Engineer: The target is a JAB domain-containing protein from Hyphomicrobiales: MWLVLGLRSRGQGRRESGAFLLGKWNGSTGRVKRVVFYDDLDPNAYQHGIITFHGHGLAALWAICRNTGLEVLADCHTHGNQNTGQSVTDQRNPMIPEVGHVALIFPHFAHMAPWTARGVGVHQYLGSFRWCRHDKDGLSDRIRLLLW

The starting design is a 94-residue minibinder: MKKEAREALKALVKEQAAKGNKVKEISVTSEVEDGKIYVTPSVKFVDKDGNSVSEYGVQEVEGDASPDAKPKTTETYDVAGKTLAEVLALLAAL

Here is the predicted structure of the unmutated complex.
């Protein structure tokens, strides 16, 4: 609920928005404890109609992680239509280029039911521009949100 | 398809077969972006009941796009009835 409503609000119905999901791993499942929206780290993140991040935004993210003891479990961003597959650009530019990192793609600029992950694309980075898109219980097996 | 992508997908197919999953589909998507061709071979897996499990892709850069290159093409091979050996042979040929 909180994540979807935040992505929707920041997208303003006309642009992509995004967030980092911070928390702790419990085995292979990440429990999200904090959502950090891209524009809270870098006010210019949406400046050119695409999501971009500058070095100071990442430094701010890492400072939050150090101060809280939380890890980056996933990133997410929105697409303007029902297609939650990765573009070429998404595949070439993992937000966090570490093996195992999860990227979530929300449809319709997050204009969706805020209580469900239905329709969310679940992608996992495997290194060397290899990605796995998970179906069936893929999101709940990897990322658990208390305040979905 | 480059040797690294082929070997990665073959290894993955063997791993998934050991878990009881089957390959439903192999596809190769070619897409032009910023004057370059990107090629993504991928393999889609199903469980023993036919339910979708995952799809793995390995994106490669093929080089500069020719002026008449299509913006996006996908070639799909339905392999749902094929043996593991037939799937591996197809990957070796692509």
């Amino acid at each position: 609920m909180w994540l979807v409503l935040g992505l929707r609000s920041r997208g303003q119905g006309r642009r992509e928005s995004g967030a980092f999901l911070l928390g702790k791993w419990n085995g292979s499942t990440g429990r999200v404890k904090r959502v950090v929206f891209y524009d809270d780290l870098d006010p210019n993140a949406y400046q050119h109609g695409i999501i971009t991040f500058h070095g100071h935004g990442l430094a701010a993210l890492w400072a939050i992680c150090r101060n809280t003891g939380l890890e980056v479990l996933a990133d997410c961003h929105t697409h303007g239509n029902q297609n939650t597959g990765q573009s070429v650009t998404d595949q070439r530019n993992p937000m966090i280029p570490e093996v195992g990192h999860v990227a979530l793609i929300f449809p319709h600029f997050a204009h969706m039911a805020p209580w469900t992950a239905r329709g969310v694309g679940v992608h996992q980075y495997l290194g060397s521009f290899r990605w796995c898109r998970h179906d069936k219980d893929g999101l709940s097996d990897r990322i658990r949100l208390l305040l979905w | 398809m480059k040797k690294e992508a082929r070997e990665a997908l073959k290894a993955l197919v063997k791993e998934q077969a050991a878990k009881g999953n089957k390959v439903k589909e192999i596809s190769v998507t070619s897409e032009v972006e910023d004057g370059k061709i990107y090629v993504t071979p991928s393999v889609k897996f199903v469980d023993k009941d036919g339910n979708s499990v995952s799809e793995y892709g390995v994106q490669e850069v093929e080089g500069d796009a020719s002026p008449d290159a299509k913006p996006k093409t996908t070639e799909t091979y339905d392999v749902a009835g094929k043996t593991l050996a037939e799937v591996l042979a197809l990957l070796a040929a692509l």

Where do they meet?

Analyst: The binder's third strand pairs with the target's strand around W131 to R133, while neighbouring binder residues cover the target's helical V88, Q91 and R92. All structures and binding outcomes here are computed, not measured.

Engineer: Is S54->Y, in the binder's third strand, favourable for binding?

Analyst: Unfavourable, by prediction. S54 only grazes the target's C132 to D135, and with tyrosine no reliable pose emerges. The ring may be too bulky there.

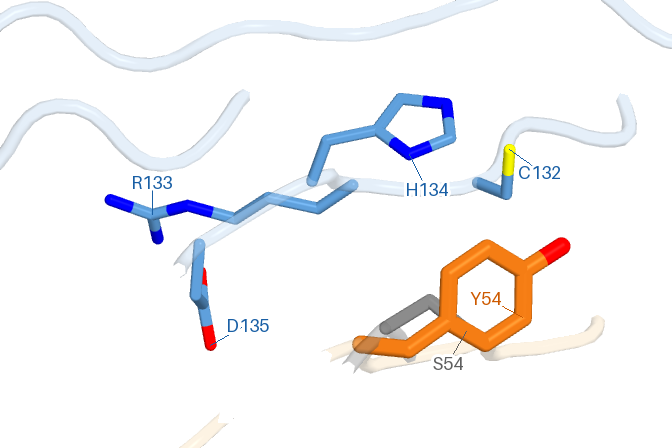
S54->Y beside target C132 to D135, with the old side chain gray, the new orange and target residues blue. Each close-up shows one of several predicted models, with close polar atoms joined by dashes; the text follows the consensus of the predictions, so the two can differ.

Engineer: How would binding shift with S54->T?

Analyst: It would probably not shift. Threonine, also small, makes a backbone hydrogen bond with target R133, but binder E55 loses its own. The starting design remains the reference, our best so far.

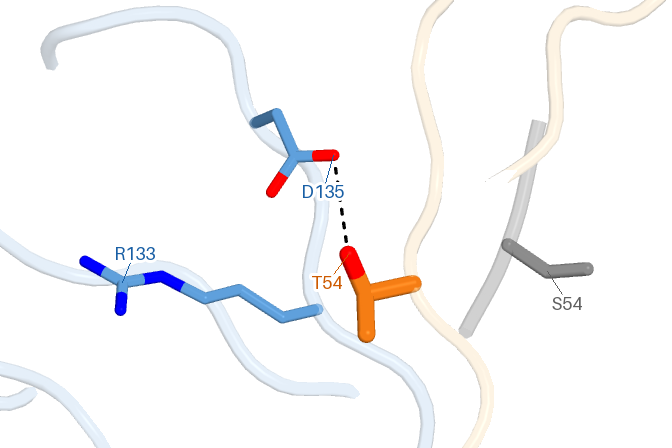
S54->T near target R133 and D135, with the old binder laid onto the new pose.

Engineer: Do Y38->S and N51->D together reduce affinity?

Analyst: Yes, predicted affinity falls, and the pose becomes uncertain. In the binder's second strand, Y38 rests against target V88 and R92, while third-strand N51 hardly reaches target K136. Losing the ring is a plausible cause, but neither substitution is isolated.

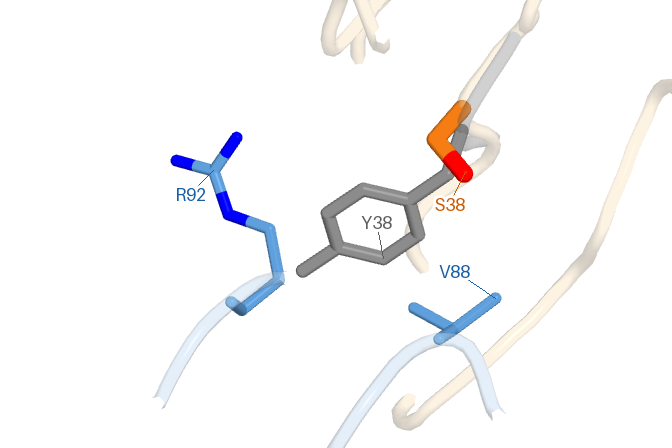
Y38->S near target V88 and R92, with the variant laid onto the earlier pose.

Engineer: Tell me whether E55->Y, in the third strand, affects binding.

Analyst: It seems to: modelled binding improves. E55 offers a backbone hydrogen bond to target R133, whereas tyrosine lies against target L126 and C132, perhaps usefully covering nonpolar surface. The pose shifts, and binder S54 takes over the R133 bond. This becomes the reference.

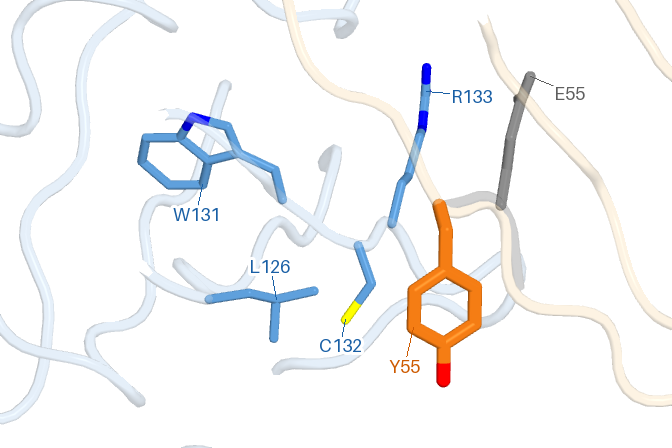
E55->Y with target L126, W131, C132 and R133.

Engineer: Estimate whether E60->R, in the loop after that strand, improves, impairs or maintains binding.

Analyst: It likely maintains predicted binding. E60's salt bridge to target R92 disappears and arginine finds no lasting partner, so the bridge looks dispensable here. The reference keeps E60.

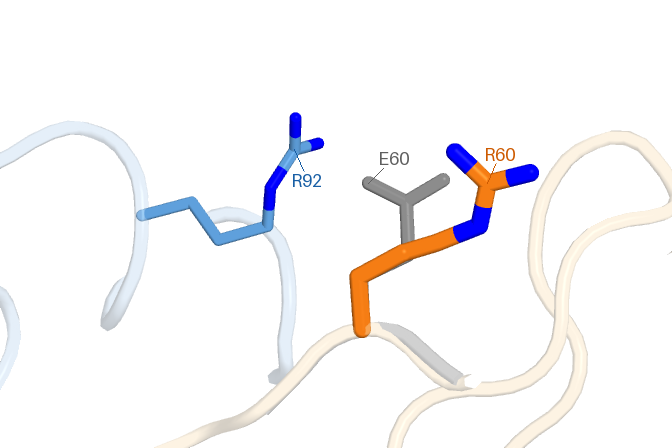
E60->R with target R92.

Engineer: Is binding lower or higher after S52->G, in the third strand?

Analyst: Neither; it is predicted to be essentially the same. Glycine loses serine's additional hydrogen bond to target D135 but keeps the one between backbones, which may matter more. S52 stays.

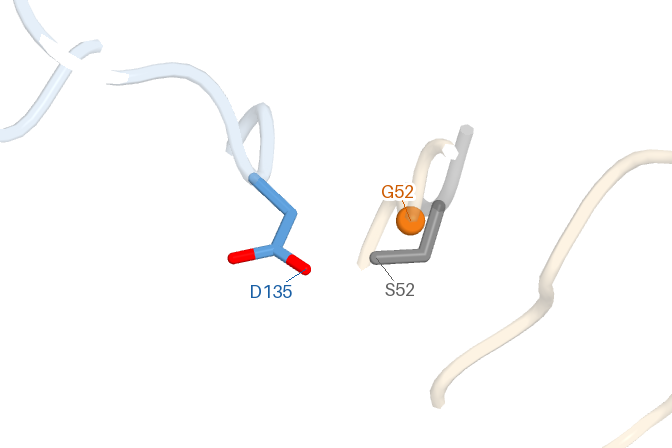
S52->G with target D135.

Engineer: Is the pair V53->P and V58->I favourable or unfavourable?

Analyst: Favourable in the prediction. In the strand, proline gives up valine's packing on target C132 and H134. In the loop, isoleucine keeps valine's contacts with target V88, Q91 and R92, and its backbone bonds to F129 instead of Q91. The larger side chain may fit better, though the credit cannot be divided. Both enter the reference.

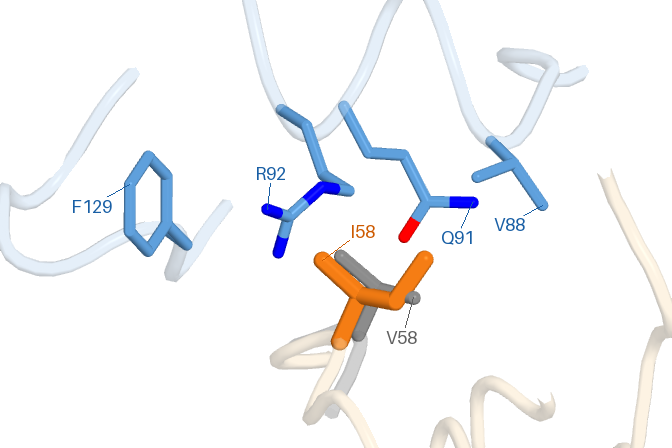
V58->I with target V88, Q91, R92 and F129.

Engineer: How would binding shift if this reference took on Y55->E?

Analyst: It would likely weaken sharply, with no dependable pose predicted. Tyrosine's packing on target L126 and C132 may be especially important while binder P53 contributes so little contact.

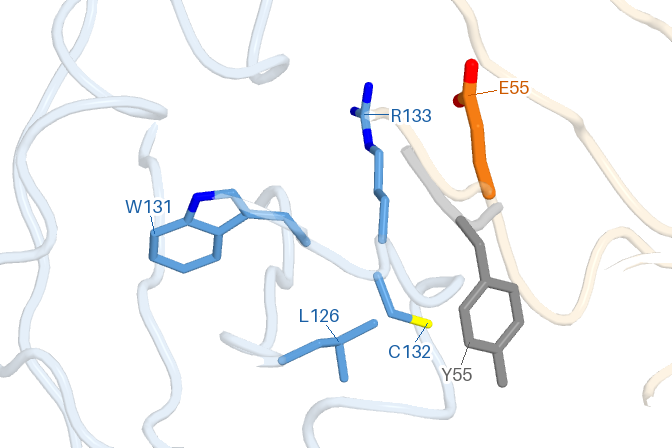
Y55->E with target L126, W131, C132 and R133.

Engineer: Does Y55->D reduce affinity?

Analyst: Yes, the predicted drop is large, and the binder has no clear placement. In this background, a short, charged side chain apparently cannot replace the ring against target L126 and C132.

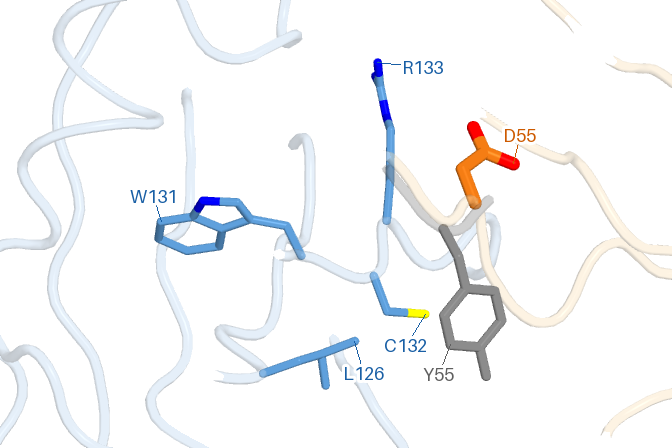
Y55->D near target L126 and W131 to R133, with the variant laid onto the earlier pose.

Engineer: Tell me whether S52->R with S54->R affects binding.

Analyst: It seems to: predicted binding weakens greatly, and no trustworthy pose remains. The serines make backbone hydrogen bonds to target D135 and R133. Two long, positive side chains might crowd the pairing or repel target R133 and K136.

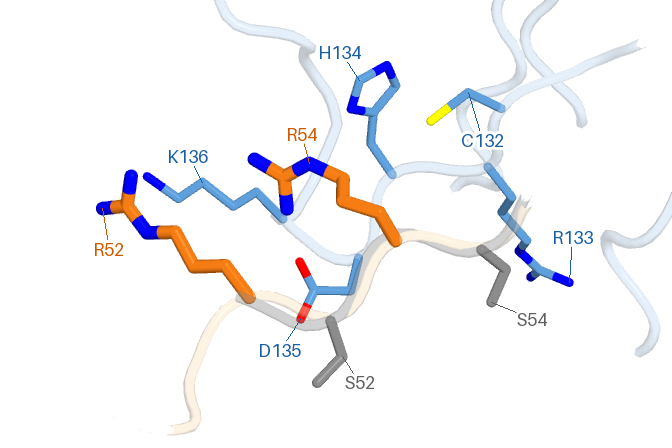
S52->R and S54->R near target C132 to K136, with the variant laid onto the earlier pose.

Engineer: Estimate what S54->P plus Y55->L does to binding.

Analyst: It likely impairs it severely; the prediction settles on no firm pose. Proline lacks the amide hydrogen that S54 could donate to target R133, and leucine replaces the ring lying on target L126 and C132. Either could be responsible.

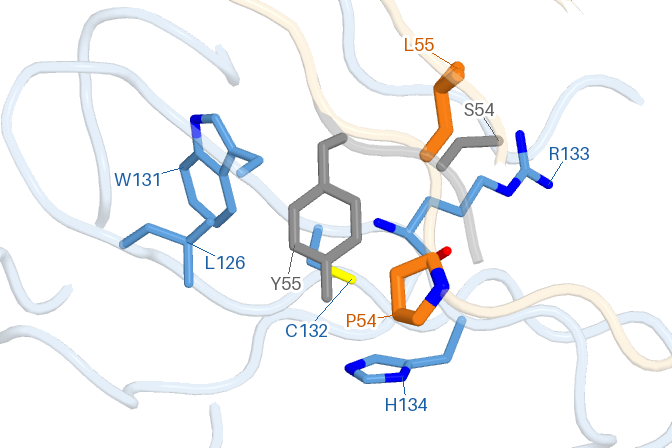
S54->P and Y55->L near target L126 and W131 to H134, with the variant laid onto the earlier pose.

Engineer: Is binding lower or higher after P53->H with Y55->E?

Analyst: Much higher, as modelled. Where proline barely reaches the target, histidine packs against C132 and H134 and hydrogen-bonds to H134. Glutamate keeps tyrosine's contacts with target L126 and C132 and adds a salt bridge to R130, as does E15 in the binder's first helix. Since Y55->E alone fares badly, histidine appears to supply an anchor that makes glutamate workable. Both enter the reference.

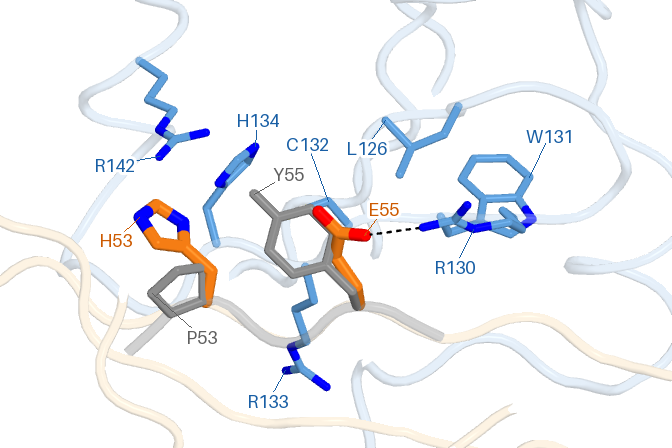
P53->H and Y55->E with target L126, R130 to H134, and R142.

Engineer: Are E15->Y and E60->Y together favourable?

Analyst: They are predicted to be strongly unfavourable, leaving the pose unresolved. The glutamates form salt bridges with target R130 and R92, respectively, which neutral tyrosines cannot. Lost charge or added bulk at either position could explain it.

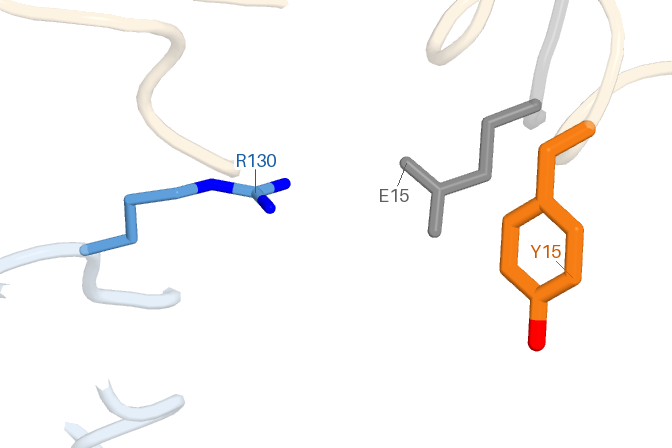
E15->Y with target R130.

Engineer: How would binding shift with E55->D?

Analyst: It would probably not shift, by prediction. The shorter aspartate still touches target C132 but loses L126 and the R130 bridge. With binder H53 present, position 55 seems more forgiving. The reference keeps E55.

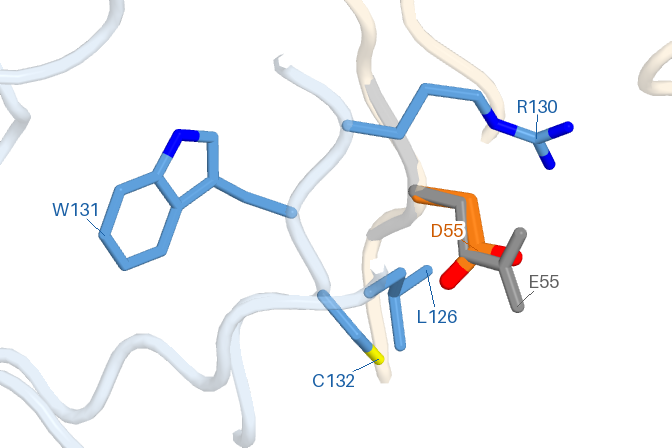
E55->D with target L126 and R130 to C132.

Engineer: Does E60->A reduce affinity?

Analyst: Yes, computed affinity drops. Alanine loses the salt bridge to target R92 and holds no other contact. Yet arginine loses that bridge harmlessly in an earlier reference, so side-chain length or the changed background may matter; the contacts don't settle it.

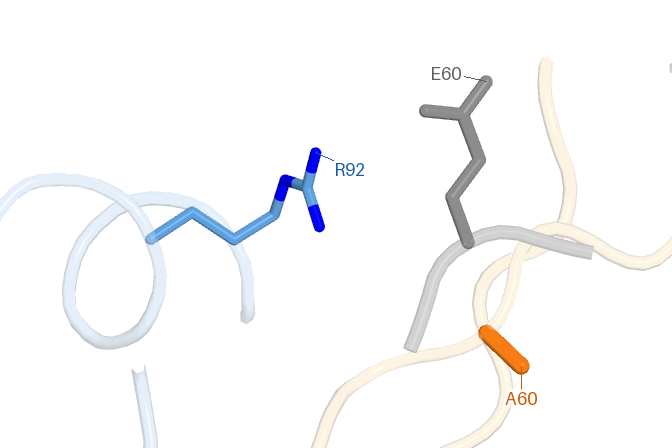
E60->A with target R92.

Engineer: Tell me whether Y38->L with I58->H affects binding.

Analyst: It seems to: predicted binding weakens. Leucine only skims target V88 and R92, where tyrosine packs, and histidine fails to keep isoleucine's hold on V88, Q91 and R92. Binder E33 also leaves V88. Poorer coverage of this helix is the likely cost, though neither substitution is isolated.

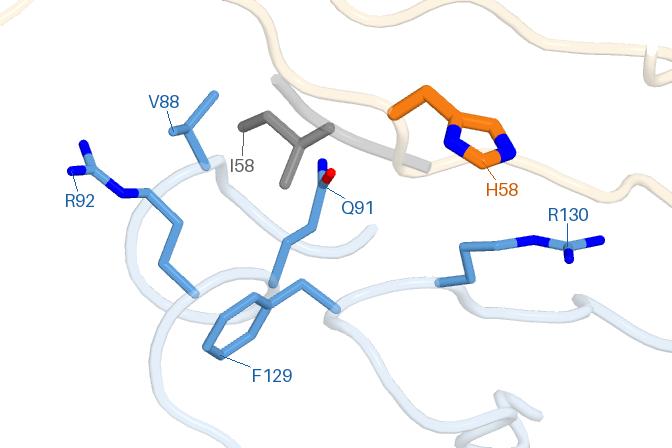
I58->H with target V88, Q91, R92, F129 and R130.

Engineer: Which design comes out best overall?

Analyst: The reference from the trial of P53->H with Y55->E: MKKEAREALKALVKEQAAKGNKVKEISVTSEVEDGKIYVTPSVKFVDKDGNSHSEYGIQEVEGDASPDAKPKTTETYDVAGKTLAEVLALLAAL

Its net substitutions are V53->H and V58->I. It is predicted to bind far better than the starting design, with a confident interface.

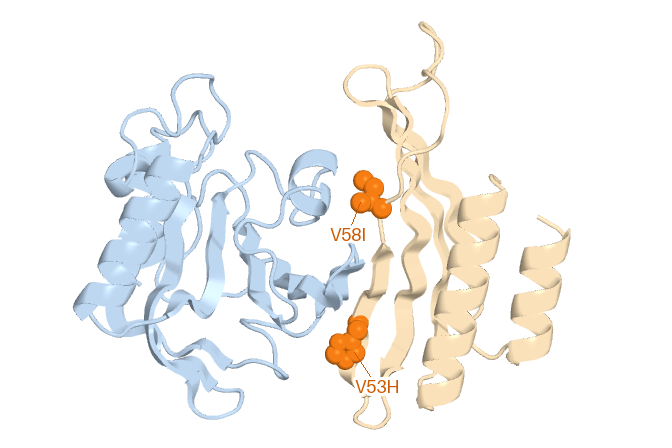
The final complex, with the target pale blue, the binder pale orange and side chains that differ from the start as orange spheres.

Engineer: So what does this target want from a binder?

Analyst: The predictions favor a strand whose backbone, at binder positions 52, 54 and 56, pairs with target D135, R133 and W131. Position 54 suits a small residue such as serine or threonine, and 52 accepts serine or glycine. Histidine at 53 engages target C132 and H134; alongside it, 55 accepts glutamate or aspartate, whereas beside valine or proline, tyrosine does better.

They also favor binder Y38 and I58 covering target V88 and R92, and glutamates at 15 and 60 facing target R130 and R92. Binder Y56, never varied, hydrogen-bonds to target Q86 and H123.

The predictions argue against tyrosine at 54, an acid at 55 beside P53, and alanine at 60. On the evidence of paired substitutions only, also avoid arginines at 52 and 54, proline at 54, tyrosines at 15 and 60, a smaller residue at 38, and histidine at 58.